# A Nanobody Against a Pseudomonas Cytoplasmic Protein

A phenylalanine on a β-strand lies at the centre of this site on the target, a cytoplasmic protein from Pseudomonas. Prolines flank its ring, and nearby helices bring charged side chains to the rim.

Target sequence: MRTSIYDRISEQRLREEQRQEEERLAQEALDAPPPPSERFLTNELSFVRPVGFKDKTFHVFTLTDIGPSPLSVVVGRSVVEDDADLETVAQQLLKELGKSLSHLQWVEPLFPTQIAGVDARQVEFKWRQQGQPVHQLQVIFLHQDEQQQPLLMQITATSNGTKGMTPEERAAFFSIIDTLELRRPDAAPDTTDGEAVSV

Starting nanobody sequence: QVQLQESGGGLVQPGGSLRLSCAASGFTLSDSVMNWVRQAPEKGLEWVSAILSGDGRTYYKDSVKGRFTVSRDNAKNTLYLQMNSLKPEDAAQYYCAKYDIEDFEKKEYRGQGTQVTVSS

Modelled complex:
């Protein structure tokens, strides 16, 4: 089973998040009562997440059940600082890519856009993993988890074809982006007809 | 030398239309993502629209979708923004922008801008 490019980039981000989270938890142990446990939910199950466990969940979509996939899409999430600025985070990503990836070539520079009604950044690049071509297209934006902690969302398509990402692969990625909707964990159906009550 | 020059701004009534132009030199417009951004008085810079290199996929801020259309004419190396159904909140200095990456840092090129005024 091959390791995707997203997995390596995500690991660098996750290691930084772990250091920051460990510092925060240590301060909480000194100054405040432990944070309450929270229920972890997926489509299939739920359980109470023990205090201190970090949620490192991401979603991977491939064209194959077993073996190499010509295209994969990864939806990742990372906790960021409360006042994180998308442009600053995106610039840090560019620097990390430059230090981490071999033979990096920009197909499209980082540029601003809007996805699902929120500000986003998009970038497209090629590089080589031990001689193998990698072509990636990435969209990033900020969102919130159920505790309203700020999250960096990363949606990355990876193509390993020798001629780079095909038009069909690009269309598949943009079908995900074009149908993207942000979900609110505690949102109730909005009945604005005749209702003006805030809670 | 990357150079961008915007034109086509002016005064228009609400509901009116304007077409902005951005003449580019020093690079081939279709090889680069191109953007329209705007700045209203006493406000920060706001992204409006983009057109992707190559296939020309377009992007719009939600508040302008259906009213604004970004396009380019590769033979003239010129970017356009067709603005229809203009509203007072669209009044701003409009810039076209090109982005690049140099030494793994984002670089932005913008022109002088063109003023769009919508009478209220």

Numbering runs sequentially along each chain rather than by an antibody scheme. All structures and binding effects here come from computation, not measurement.

At the outset, the binder's Val33, Ala50, Leu52, Tyr59 and Tyr99 gather around that phenylalanine, target Phe111. The binder's CDR2 loop also reaches target Glu108 and Asp178, while CDR3 covers target Trp106 and the helix bearing Glu87 and Lys95. Each step makes one mutation in the baseline, meaning the best design so far, and is judged against it.

## 1. I101M

If the binder undergoes I101M, its complex with the target is predicted to form more readily. Ile101, in CDR3, rests against target Leu94, Trp106 and Pro109; methionine keeps Trp106 and Pro109 but leaves Leu94.

Binder Ser53 and Asp103 gain backbone hydrogen bonds to target Glu108 and Trp106, respectively, while binder Lys106 loses its own to target Gln91. The flexible, unbranched methionine may let the loops settle better along the strand. I101M enters the baseline.

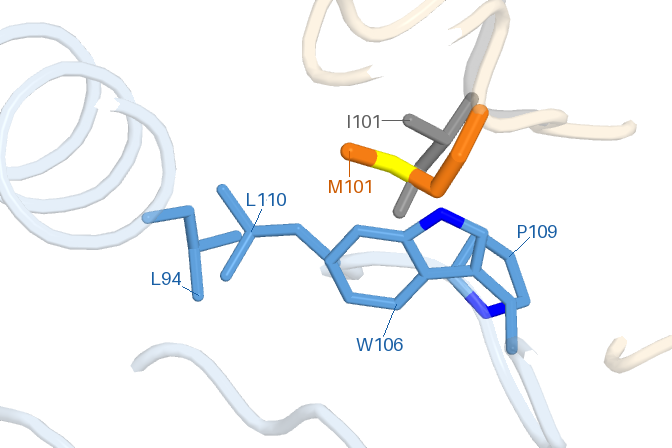
I101M, with the old side chain in gray, the new one in orange, and target Leu94, Trp106, Pro109 and Leu110 in blue. In every panel, a dashed line is a polar contact in that particular model; some don't hold up in repeat predictions, and the text doesn't count them.

## 2. S53T

Under S53T, predicted affinity for the target goes down sharply. Ser53, in CDR2, hydrogen-bonds to target Glu108 through both backbone and side chain. The threonine variant cannot be placed reliably on the target. Threonine retains the hydroxyl, so its extra methyl group may crowd the site or turn that hydroxyl away from the carboxylate. Serine stays.

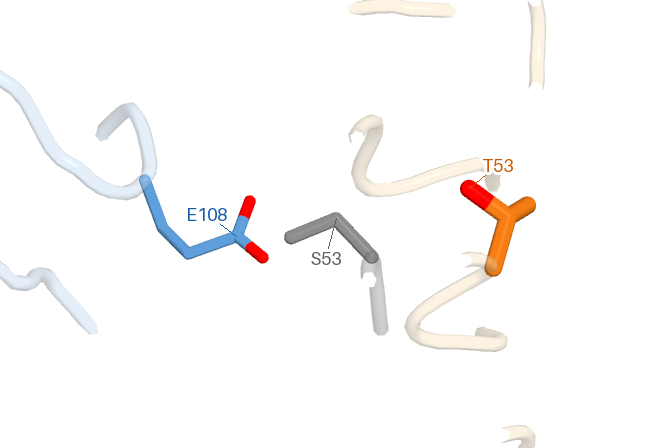
S53T beside target Glu108, with the variant laid onto the earlier design's pose.

## 3. K106R

The K106R variant is expected to bind the target more avidly than the baseline. Lys106, in CDR3, forms a salt bridge with target Glu87 and touches target Leu110, close to the like charge of target Arg121. Arginine preserves this arrangement and adds a hydrogen bond to the Leu110 backbone, while binder Phe104 picks up target Leu94.

The broad guanidinium group probably helps by serving a carboxylate and a backbone carbonyl at once. K106R is carried forward.

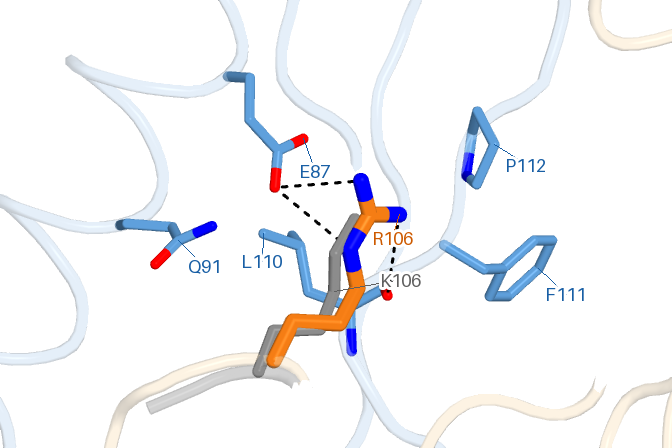
K106R among target Glu87, Gln91, Leu110, Phe111 and Pro112.

## 4. Y99L

Relative to the baseline, Y99L weakens the modelled association with the target. Tyr99, in CDR3, spans target Pro109, Phe111 and Pro112, whereas leucine falls short of Pro112. Binder Val33 and Ser53 also lose their backbone hydrogen bonds to target Glu108. Aromatic rings sit well against prolines, and the smaller leucine seems to cover this surface less fully. Tyrosine is retained.

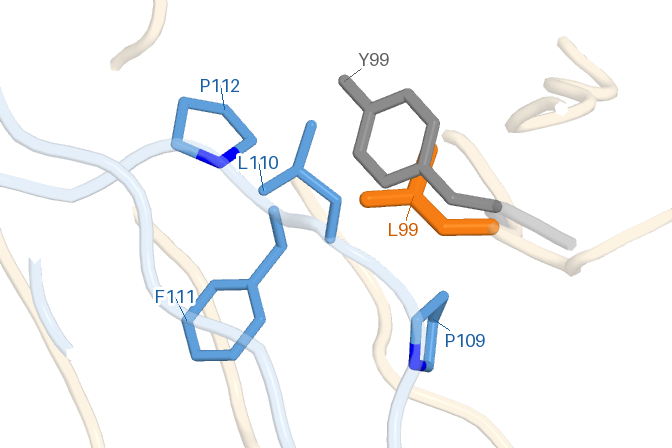
Y99L against target Pro109, Leu110, Phe111 and Pro112.

## 5. V33L

Computed against the baseline, V33L is positive for binding. Val33, in CDR1, touches target Glu108, Pro109 and Phe111 and makes a backbone hydrogen bond to Glu108. Leucine gives up Glu108 and keeps the nonpolar partners.

Farther away, binder Glu105 gains a salt bridge with target Lys95, and binder Asp62 settles against target Gln114. The longer side chain may fit better over Pro109 and Phe111, though the distant changes could contribute too. V33L joins I101M and K106R in the baseline.

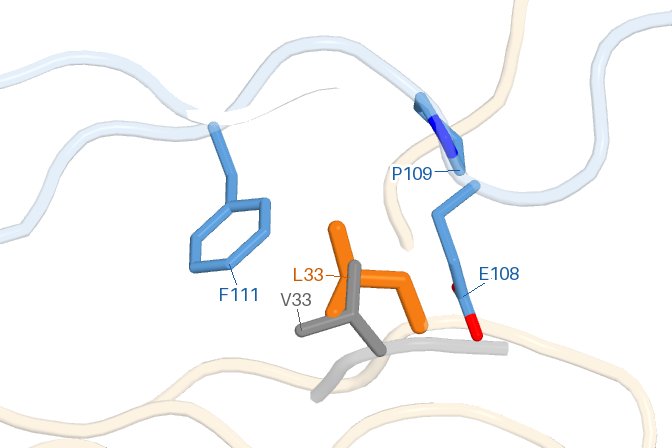
V33L beside target Glu108, Pro109 and Phe111.

## 6. Y59L

With Y59L, predicted binding worsens. Tyr59, in CDR2, lies against target Phe111 and Gln122 and hydrogen-bonds to the latter. Leucine keeps only Phe111, and the salt bridge from binder Arg57 to target Asp178 disappears.

Gains elsewhere, including a hydrogen bond from binder Asp62 to the backbone of target Gly117, do not make up the difference. The position appears to benefit from tyrosine's reach and polar tip, and the baseline stands.

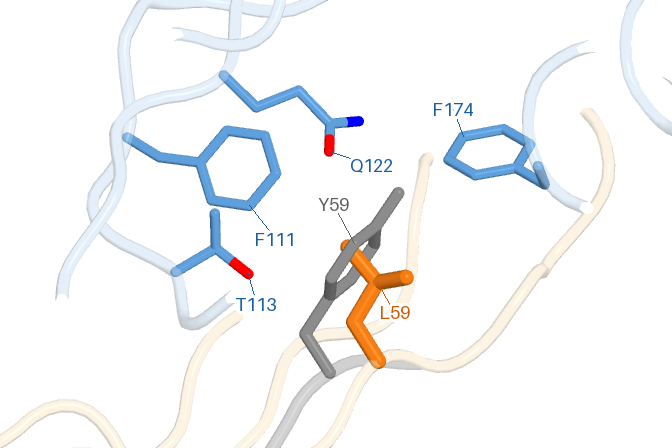
Y59L with target Phe111, Thr113, Gln122 and Phe174.

## 7. R57K

If the binder undergoes R57K, its complex is predicted to form far less readily. Arg57, in CDR2, leans on target Phe174 and pairs with target Asp178. No dependable bound arrangement emerges for lysine, although it carries the same charge. Arginine's length and flat guanidinium may be needed to meet the ring and the carboxylate together. The mutation is dropped.

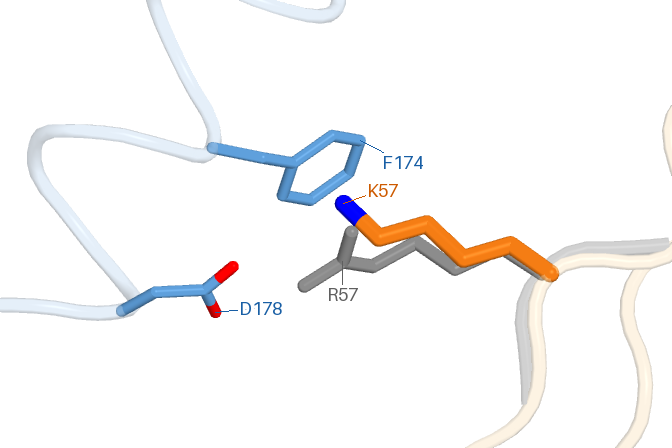
R57K near target Phe174 and Asp178, with the variant superimposed on the earlier design's pose.

## 8. Y99R

Under Y99R, computed affinity falls steeply. Like tyrosine, arginine contacts target Pro109, Phe111 and Pro112, and it adds a hydrogen bond to the backbone of target Leu110. However, binder Arg106 loses its bond to that backbone, and binder Asp103 loses its bond to target Trp106.

The new arginine may compete with binder Arg106 while placing a charge on a largely nonpolar patch. Reaching the same partners is apparently not enough, and Tyr99 stays.

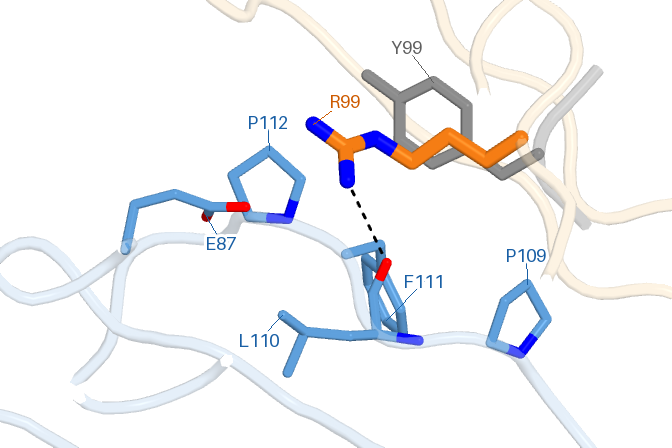
Y99R with target Glu87, Pro109, Leu110, Phe111 and Pro112.

## 9. R106F

The R106F variant is expected to bind much less avidly than the baseline. Arginine here supplies the salt bridge to target Glu87 and the hydrogen bond to the backbone of target Leu110. A phenyl ring can provide neither, which plausibly explains the loss, although the variant's placement is too uncertain to reveal its contacts. Arginine is kept.

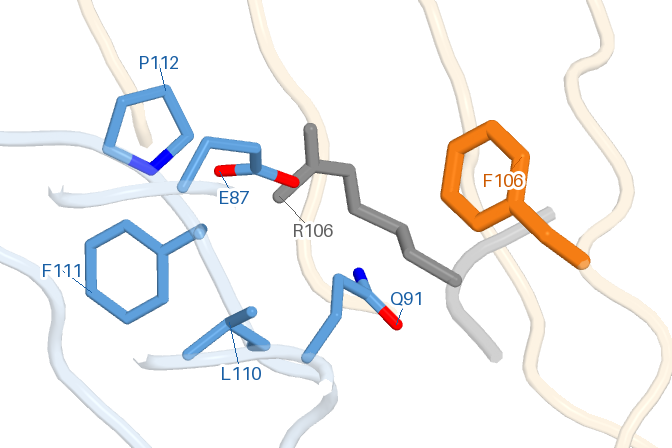
R106F laid onto the earlier design's pose, near target Glu87, Gln91 and Leu110.

## 10. Y59A

Relative to the baseline, Y59A greatly weakens the predicted association. Alanine removes the ring that meets target Phe111 and the hydroxyl that bonds to target Gln122, and no convincing complex results. Since leucine keeps Phe111 and suffers less, nonpolar bulk probably supplies part of tyrosine's value here. The baseline keeps Tyr59.

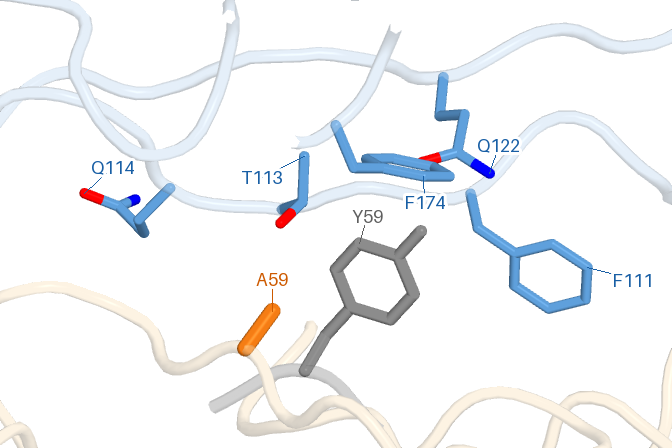
Y59A with target Phe111, Thr113, Gln114, Gln122 and Phe174.

## 11. D55G

Computed against the baseline, D55G is essentially flat for binding. Asp55, in CDR2, forms a salt bridge with target Arg170, while glycine has no lasting contact with the target. The ion pair may barely repay the cost of taking its charges out of water. With no clear gain, the baseline retains aspartate.

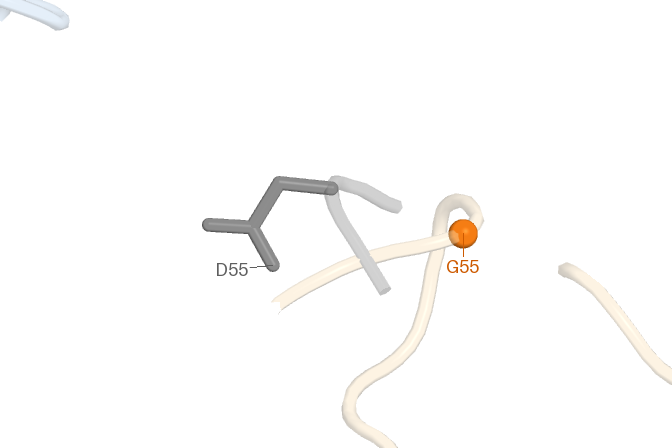
D55G, with the old binder laid onto the new pose and no target residue near enough to draw.

## 12. Y99I

With Y99I, modelled binding worsens. Isoleucine holds on to target Pro109 but loses tyrosine's contacts with Phe111 and Pro112. Along the same loop, binder Phe104 withdraws from target Lys95 and Trp106, although binder Met101 gains target Leu94. A short, β-branched side chain seems unable to replace the ring's broad face, however hydrophobic it is. The mutation is set aside.

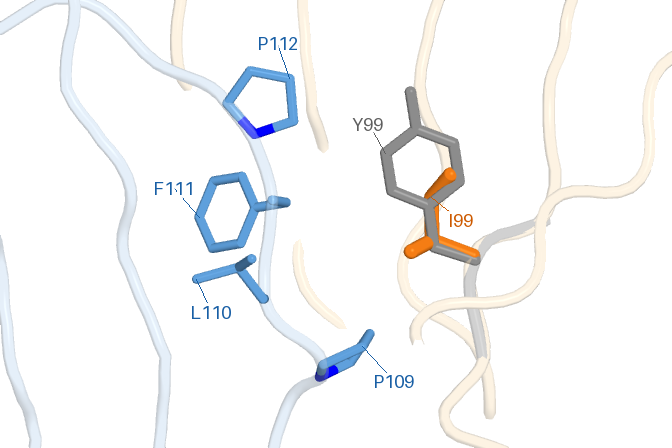
Y99I facing target Pro109, Leu110, Phe111 and Pro112.

## 13. M101W

If the binder undergoes M101W, the complex is expected to form much less readily. Met101 fits against target Trp106 and Pro109, but the tryptophan variant finds no well-defined position on the target. A space that accepts isoleucine or methionine may be too tight for a rigid indole. Methionine stays.

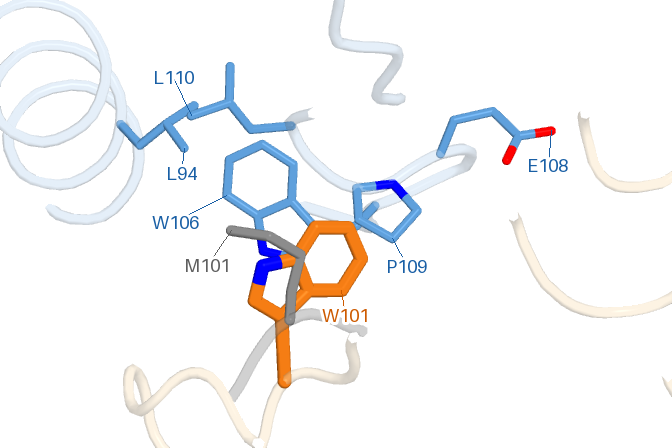
M101W overlaid on the earlier design's pose, beside target Leu94, Trp106, Glu108 and Pro109.

## 14. Y99Q

Under Y99Q, predicted affinity goes down. Of tyrosine's target partners, glutamine retains Pro109 and loses Phe111 and Pro112. Binder Arg106 also gives up its hydrogen bond to the backbone of target Leu110. Polar glutamine and nonpolar isoleucine shed the same partners, suggesting that the missing ring is their common problem. The baseline is unchanged.

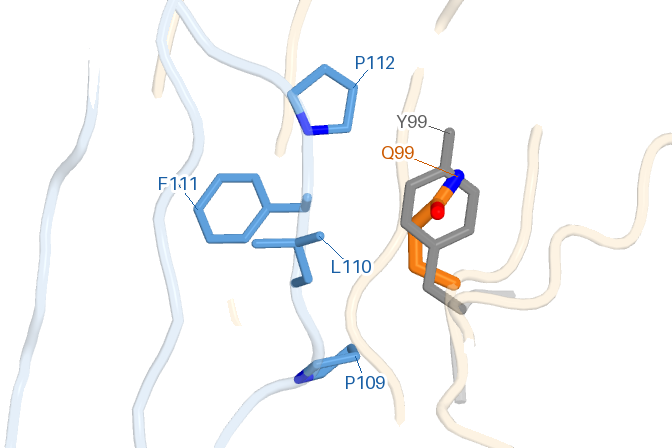
Y99Q next to target Pro109, Leu110, Phe111 and Pro112.

## 15. R106L

The R106L variant is predicted to bind far less avidly than the baseline. Leucine cannot reproduce arginine's polar bonds to target Glu87 and Leu110, and its bound geometry remains unresolved. It fares like the larger phenylalanine, which points to lost charge and hydrogen bonding more than to size. Binder Arg106 remains.

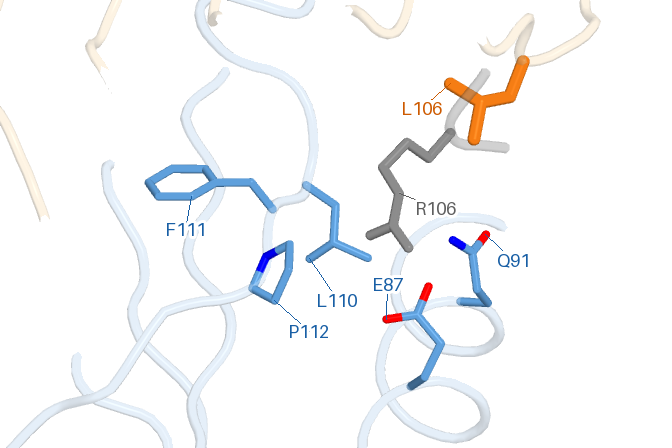
R106L placed on the earlier design's pose, with target Glu87, Gln91 and Leu110.

## 16. L33A

Relative to the baseline, L33A severely weakens the computed association. Alanine recovers the backbone hydrogen bond to target Glu108 that valine makes, but abandons leucine's contacts with target Pro109 and Phe111. Binder Asp103 and Arg106 also lose their hydrogen bonds to target Trp106 and Leu110, respectively. Covering the nonpolar centre appears to matter more than the recovered bond, and leucine is kept.

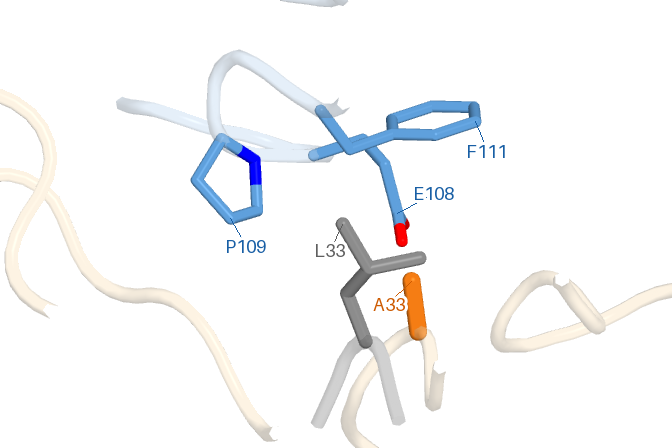
L33A beside target Glu108, Pro109 and Phe111.

## What the target asks of a binder

The best design overall carries V33L, I101M and K106R. It is predicted to bind far better than the starting nanobody, with a confidently modelled interface.

Final sequence: QVQLQESGGGLVQPGGSLRLSCAASGFTLSDSLMNWVRQAPEKGLEWVSAILSGDGRTYYKDSVKGRFTVSRDNAKNTLYLQMNSLKPEDAAQYYCAKYDMEDFERKEYRGQGTQVTVSS

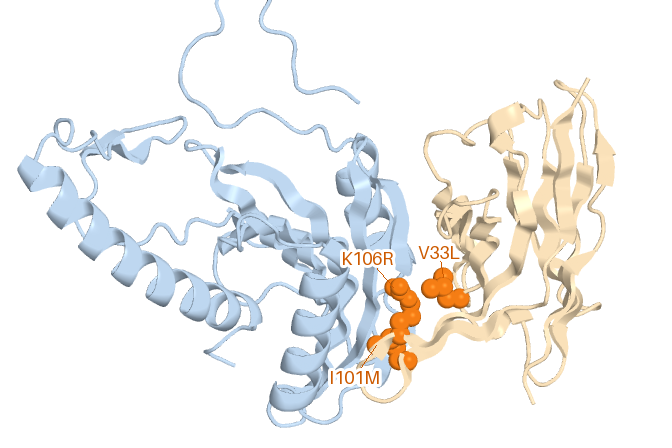
The final complex, with the target in pale blue, the binder in pale orange, and the side chains changed by V33L, I101M and K106R as orange spheres.

The predictions favor broad, uncharged coverage of target Pro109, Phe111 and Pro112. On the binder, that means leucine at 33, tyrosine at 99, and a tyrosine at 59 that also hydrogen-bonds to target Gln122. A flexible methionine at binder position 101 suits the space beside target Trp106. Binder Trp47, Leu52 and Phe104 extend the packing, though no substitutes are tested there.

Around this centre, the predictions favor precisely shaped polar groups on the binder: serine at 53 for target Glu108, arginine at 57 for target Phe174 and Asp178, and arginine at 106 for target Glu87 and the Leu110 backbone. The salt bridge from binder Asp55 appears dispensable.

The changes they disfavor in the binder are trimming 33 or 59, exchanging the ring at 99 for an aliphatic, amide or positively charged side chain, enlarging 101 to tryptophan, and making 106 hydrophobic. Even conservative exchanges, such as threonine at 53 or lysine at 57, carry a large predicted cost.